Researcher: This site mixes exposed methionines and aromatic rings with charged side chains, many on a lysine-rich loop. How does a binder cover the greasy parts while accommodating the charges? The target is an MmcQ/YjbR family DNA-binding protein from Alteromonadaceae, and the binder is a helical minibinder of 76 residues.

Target: MNFEHFIQPFITSEELALSTMMGTSCLRFKGEFVSMYFAKEESLIVKLSPNRVNELIENGEGYEFNYTKKRFKEWVLIPLDFEESFGGYVDEAIDYAKLKVD

Starting design: SLELERQAAQLAADGAEMVNDLIATEEVTEQEVREVFDEKMQELIAKAESPEEKRAIRKHFKERLPKLLANWRANQ

Structure prediction before any mutation:
């Protein structure tokens, strides 16, 4: 999965930028983290409200993101199996980032 | 070098950003905040290619920590 190629159509204003998170390519809105591809888990990470993250997990479309045995409630792993849905989730994550920066 | 310092500062800022996302949605103690942040630093140090890069990472994580803990305190 080539994240930089995939994400380019979503960069439609000066507020959206291809950036990095821990040395990995990511999308940011006004500096707020939106999305990245997490190769270790072969999944897209999107940052969404905790309720939306839980919905995706309950529907079988997403998985918890855990680091150091702590769950990140705003982060969800969308497996590559749902690649056709990645664009929609990126759009949702951009909207969430807009709320966070306001 | 200036480039190594800028990269290390960005890595520390990114690490703090991840921990802040945890702080925002989870009850964590100060010690847990320190442990998660330190674990991220150690991962980056393990991947670093030179002693100079390792020193820059340690320096910038140390410099970032007070701001991270101030944010944690504000969320109590």
């Amino acid at each position: 999965m080539n994240f930089e190629h995939f994400i380019q159509p979503f960069i439609t204003s000066e507020e959206l930028a291809l950036s990095t998170m821990m040395g990995t390519s990511c999308l940011r809105f006004k500096g707020e983290f939106v999305s990245m591809y997490f190769a270790k888990e072969e999944s897209l990470i999107v940052k969404l409200s905790p309720n939306r993250v839980n919905e995706l997990i309950e529907n079988g479309e997403g998985y918890e993101f855990n680091y150091t045995k702590k769950r990140f409630k705003e982060w969800v792993l969308i497996p590559l199996d749902f690649e056709e849905s990645f664009g929609g989730y990126v759009d949702e994550a951009i909207d969430y980032a807009k709320l966070k920066v306001d | 070098s200036l480039e190594l310092e800028r990269q290390a500062a960005q890595l520390a800022a990114d690490g703090a950003e991840m921990v802040n996302d945890l702080i925002a949605t989870e009850e964590v103690t100060e010690q847990e905040v320190r442990e998660v942040f330190d674990e991220k630093m150690q991962e980056l140090i393990a991947k670093a290619e030179s002693p100079e890069e390792k020193r820059a990472i340690r320096k910038h994580f140390k410099e970032r920590l007070p701001k991270l803990l101030a944010n944690w305190r504000a969320n109590q």

Modeller: We can compare each mutant with the best design so far. The structures and binding effects are all computed, so treat them as plausible estimates rather than measurements.

Researcher: Take L44Q/K47A, in helix 2. Binder Leu44 touches target Met22, while binder Lys47 has no steady partner.

Modeller: This mutant is predicted to bind more tightly, and both replacements carry forward. Gln44 still touches target Met22 and Ala47 makes no lasting contact, so the contacts don't explain the gain or say which replacement supplies it.

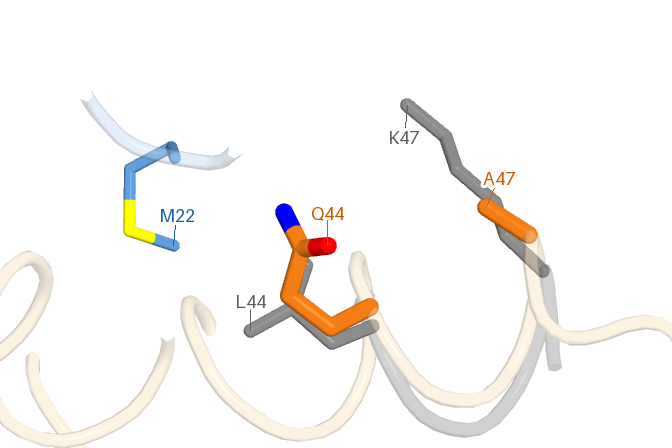
L44Q/K47A near target Met22, with old side chains gray, new ones orange and target residues blue. In every panel, a dashed line is a polar contact in that particular model; the discussion ignores those that don't recur across predictions.

Researcher: What about L22Q? In helix 1, binder Leu22 rests against target Lys70 and Phe72.

Modeller: It is expected to hurt badly. Gln22 keeps both neighbours and hydrogen-bonds to the backbone of target Tyr67 and Lys70, but binder Glu32 stops packing against that lysine. The new bonds apparently cannot substitute for leucine's fit.

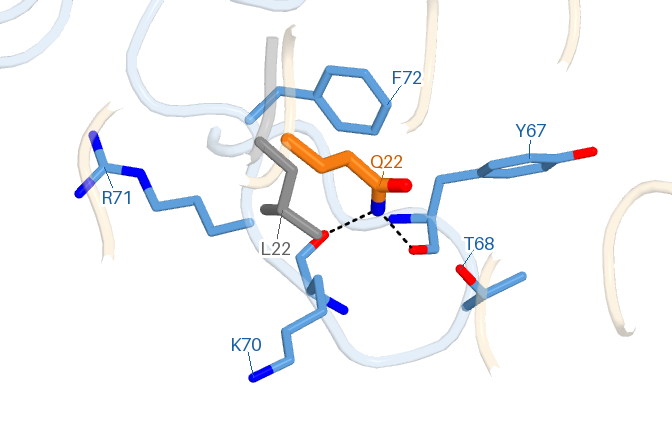
L22Q beside target Tyr67, Lys70 and Phe72.

Researcher: E17D shortens binder Glu17, which touches target Met21 and forms a salt bridge with target Arg28.

Modeller: Binding is predicted to be much weaker, and the mutant has no reliable placement. Since the charge is unchanged, glutamate's extra reach probably matters.

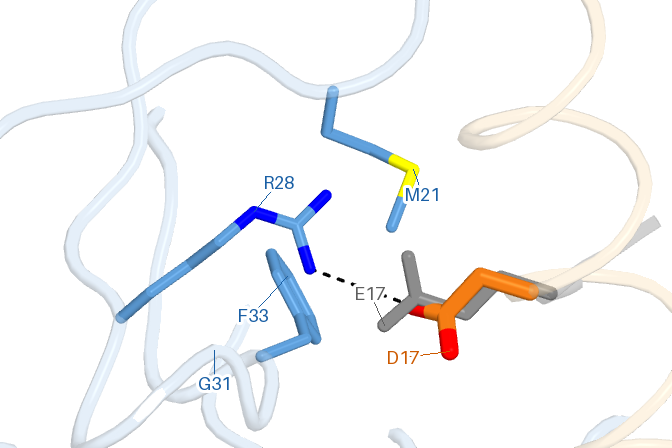
E17D near target Met21 and Arg28.

Researcher: And E26Q? Glu26, in a binder loop, only grazes target Lys70, Arg71 and Lys73.

Modeller: That is predicted to be beneficial, and it is kept. Gln26 lies against target Lys73 and hydrogen-bonds to the backbone of target Arg71. An amide can donate a hydrogen bond where a carboxylate cannot, which may explain its advantage even beside positive charges.

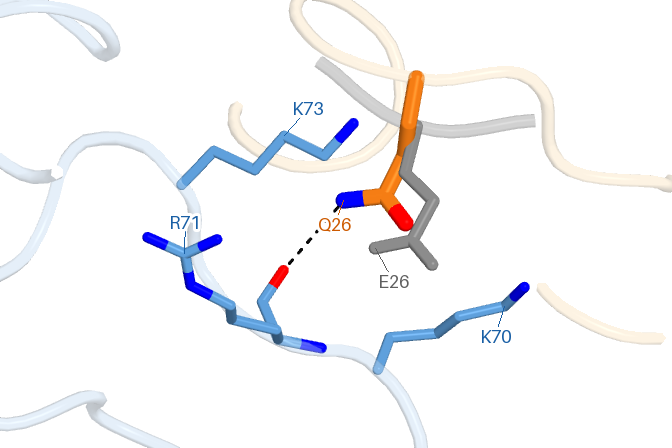
E26Q beside target Lys70, Arg71 and Lys73.

Researcher: Consider D21S/E49K. Binder Asp21 forms a salt bridge with target Lys47 and a hydrogen bond with target Trp75, but sits near the target's like-charged Glu74. Binder Glu49 has no regular contact.

Modeller: The pair is predicted to be strongly deleterious. Ser21 hydrogen-bonds to target Glu74 instead of the former partners, and Lys49 finds no steady partner. Losing the salt bridge is a plausible cause, though the replacements aren't separated.

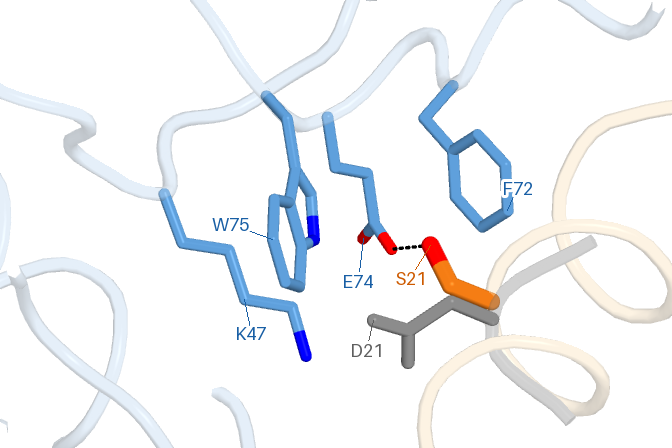
D21S among target Lys47, Glu74 and Trp75.

Researcher: What does E39I do? Binder Glu39 leans on target Thr68.

Modeller: This mutant is predicted to bind far more weakly. Its bound arrangement is too uncertain to explain why. Perhaps a branched, nonpolar side chain suits this helical position beside the lysine-rich loop less than an acid does.

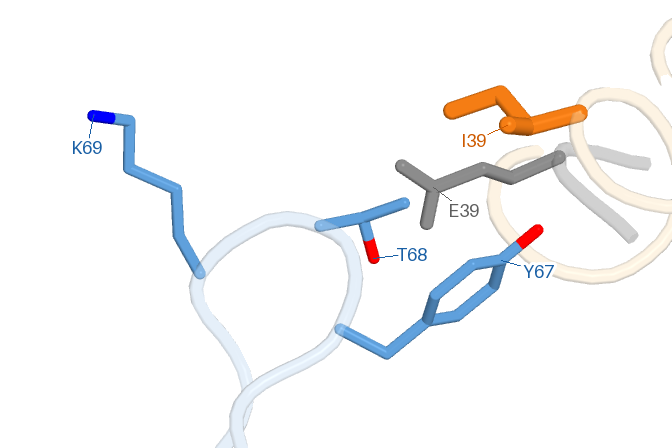
E39I near target Tyr67, Thr68 and Lys69.

Researcher: In V36M/K40Y, binder Val36 starts against target Thr68, and binder Lys40 against target Met22.

Modeller: Together they are predicted to be neutral, and neither is kept. Both retain those contacts, while Met36 adds target Phe72 and Tyr40 adds target Tyr67. However, binder Leu11 and Asp14 lose their packing against target Met22, so gains and losses may cancel.

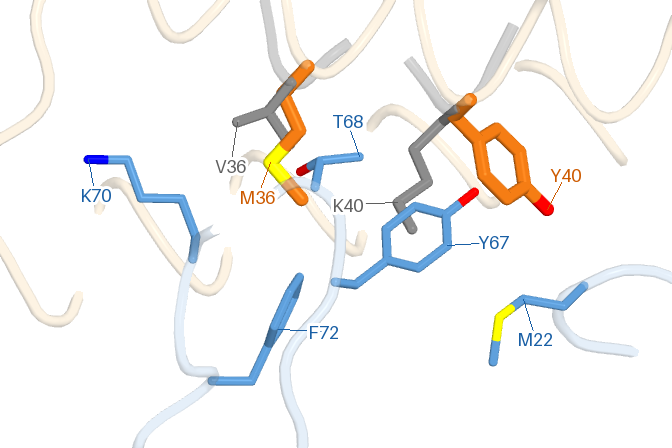
V36M/K40Y with target Met22, Tyr67, Thr68 and Phe72.

Researcher: How about M18P? Binder Met18 nestles among target Met21, Phe72 and Trp75.

Modeller: It is expected to hurt greatly, and no trustworthy complex emerges. Proline removes the long nonpolar side chain and a backbone hydrogen-bond donor, so it probably both uncovers the patch and disturbs helix 1.

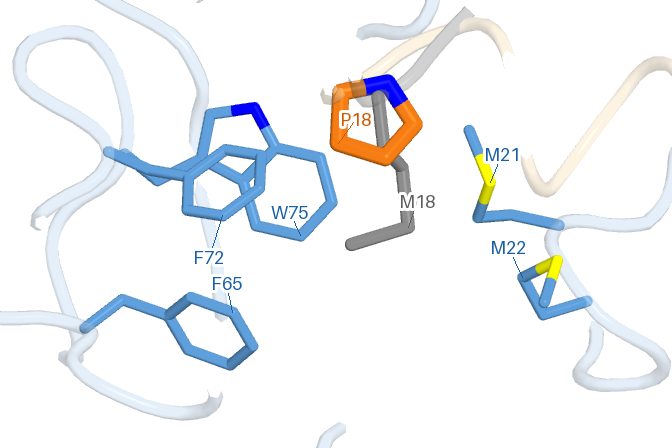
M18P laid onto the earlier design's pose, near target Met21, Phe72 and Trp75.

Researcher: E17Q/E32D changes two binder acids. Glu17 touches target Met21 and pairs with target Arg28, while binder Glu32 lies along target Lys70 and forms a salt bridge with it.

Modeller: Much weaker binding is predicted, with no dependable placement. Glutamine cannot make the salt bridge to the arginine, and aspartate has less reach toward the lysine. Either could contribute.

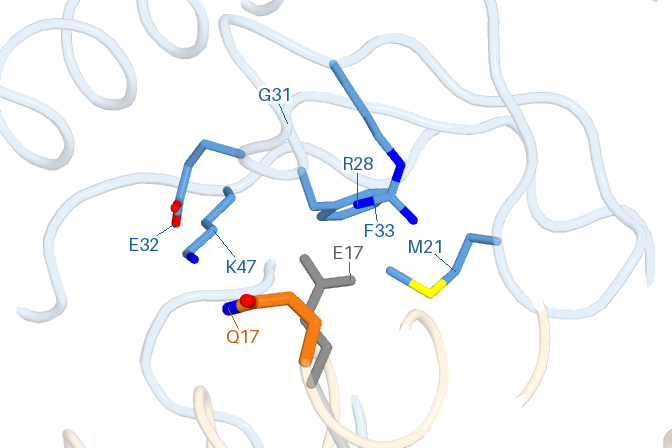
E17Q near target Met21 and Arg28.

Researcher: L22A trims the binder leucine that meets target Lys70 and Phe72. What follows?

Modeller: It is predicted to be highly deleterious. Ala22 still touches the phenylalanine but loses the lysine, and binder Glu32 also stops packing against that lysine. Alanine is nonpolar but seems too small for this space.

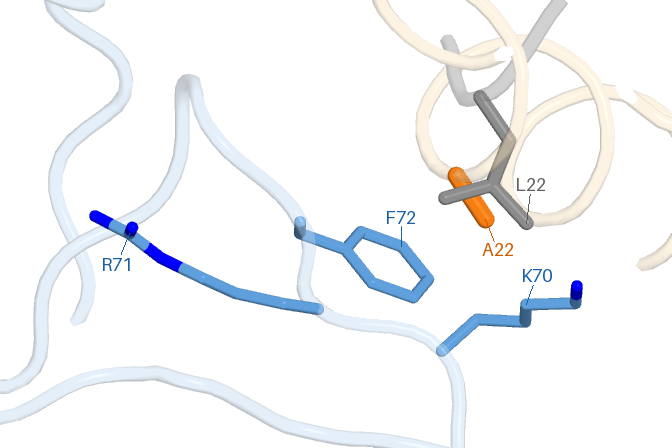
L22A beside target Lys70 and Phe72.

Researcher: K67E reverses a charge in helix 3, where binder Lys67 has no persistent target contact.

Modeller: Predicted binding is about the same, so lysine stays. Glu67 makes no steady contact either, consistent with a position outside the interface.

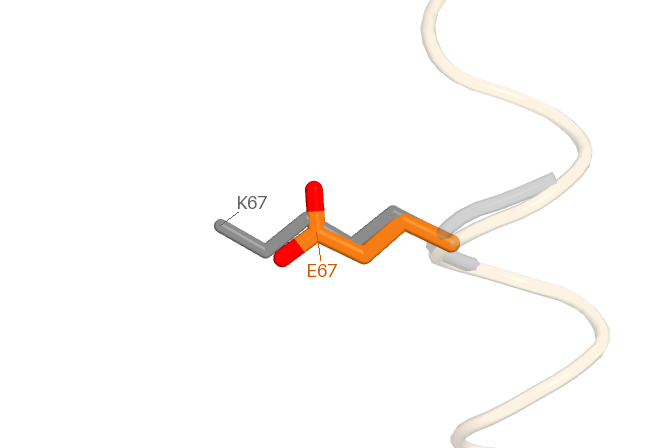
K67E, with no target residue close enough to be drawn.

Researcher: L22Y puts a ring where binder Leu22 meets target Lys70 and Phe72.

Modeller: The mutant is predicted to bind much more weakly. Tyr22 touches both and adds target Arg71, yet binder Glu32 again loses its packing against target Lys70. Glutamine, alanine and tyrosine share that loss, suggesting that leucine's shape helps organize its neighbours.

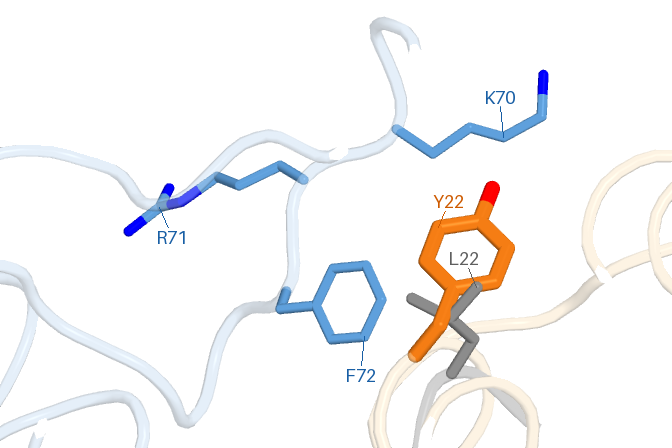
L22Y with target Lys70, Arg71 and Phe72.

Researcher: What about E32D alone? Binder Glu32 has both packing and a salt bridge with target Lys70.

Modeller: It is expected to hurt severely. Asp32 retains both interactions, so the contacts don't explain the drop, though a shorter side chain might impose poorer geometry. This replacement could account for the weaker binding predicted for E17Q/E32D, leaving the cost of E17Q unknown.

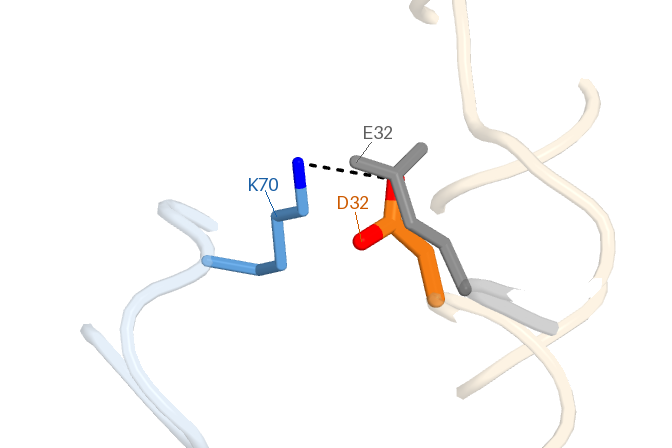
E32D beside target Lys70.

Researcher: K40L replaces the binder lysine that rests against target Met22.

Modeller: That is expected to help, and it joins the best design so far. Leu40 only brushes target Met22 and Thr68, but binder Val28 now meets target Lys70, and binder Glu35 meets target Lys69. The benefit may be indirect, with one less positive charge letting the target's basic loop settle against the binder. V36M/K40Y also removed that charge without a net gain, so charge may be only part of it.

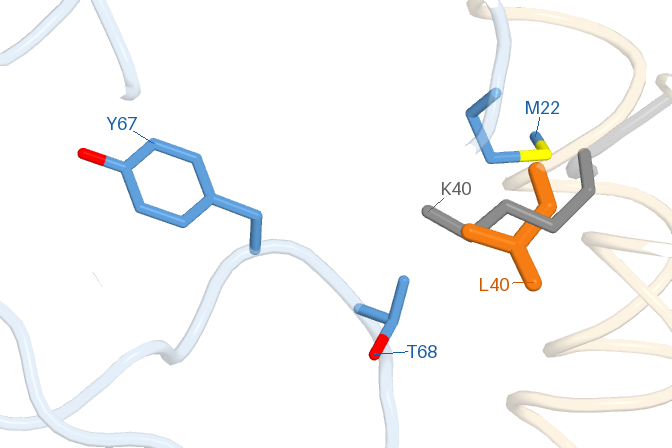
K40L near target Met22, Tyr67 and Thr68.

Researcher: And T25N? Binder Thr25 sits against target Glu74.

Modeller: It is predicted to be neutral and isn't carried forward. Asn25 trades the packing for a hydrogen bond to the same glutamate, perhaps an even exchange because water competes for such bonds.

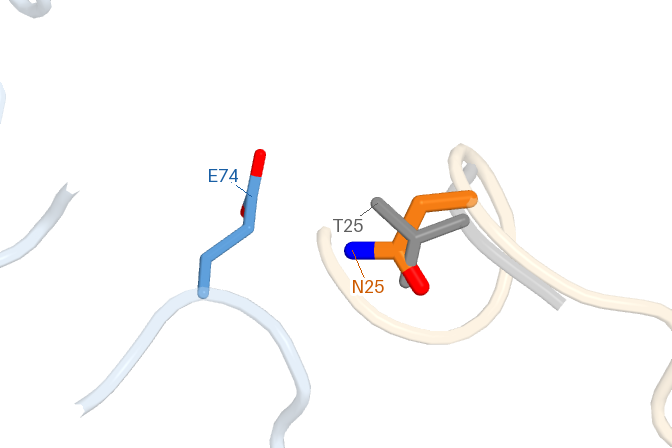
T25N beside target Glu74.

Researcher: Take L22Y/Q44L. Binder Leu22 touches target Lys70 and Phe72, while binder Gln44 now both touches target Met22 and hydrogen-bonds to its backbone.

Modeller: This mutant is predicted to bind more weakly. Both new side chains keep the packing partners, but Leu44 cannot make the hydrogen bond. Binder Val28 and Glu35 also lose their contacts with target Lys70 and Lys69, respectively. Tyrosine is a likely contributor given its earlier result, while the share of Q44L is unresolved.

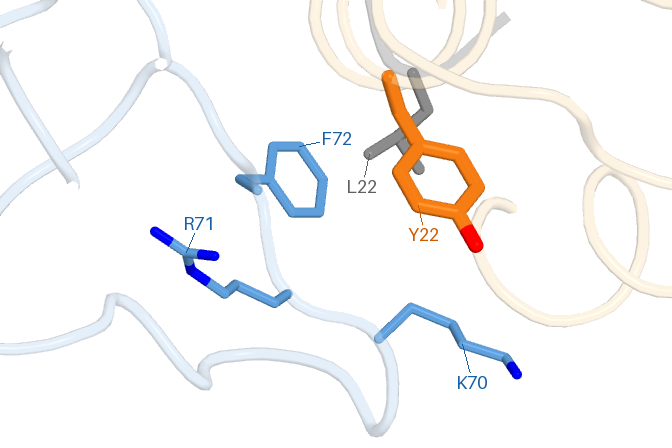
L22Y near target Lys70, Arg71 and Phe72.

Researcher: Which design is best overall?

Modeller: The one carrying E26Q/K40L/L44Q/K47A. It is predicted to bind far more tightly than the start, and its interface is modelled with confidence.

Final design: SLELERQAAQLAADGAEMVNDLIATQEVTEQEVREVFDELMQEQIAAAESPEEKRAIRKHFKERLPKLLANWRANQ

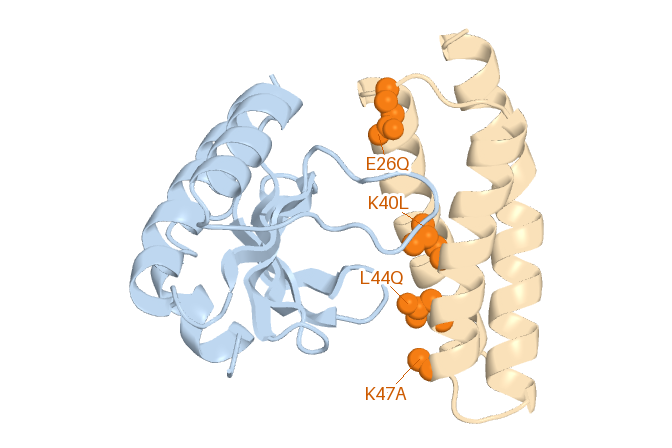
The whole final complex, with the target pale blue, the binder pale orange and side chains that differ from the start as orange spheres.

Researcher: What does this target want from a binder?

Modeller: The predictions favor nonpolar side chains flanked by acids on helix 1. Binder Leu11 covers target Met22, binder Met18 meets target Met21, Phe72 and Trp75, and binder Leu22 fits against target Lys70 and Phe72. Around them, binder Asp14 and Glu17 pair with target Arg28, and binder Asp21 with target Lys47. The roles of binder Leu11 and Asp14 rest on contacts alone.

Along the target's lysine-rich loop, they favor glutamates at binder positions 32 and 39, with binder Glu35 adding a salt bridge, and leucine over lysine at position 40. Glutamines at binder positions 26 and 44 hydrogen-bond to the target backbone, although only the benefit at 26 is isolated.

They disfavor shortening binder Glu17 or Glu32, proline at 18, isoleucine at 39, and glutamine, alanine or tyrosine at 22. Removing the acid at 21 is probably costly too. At this site, the predictions reward suitable length and shape more consistently than added contacts.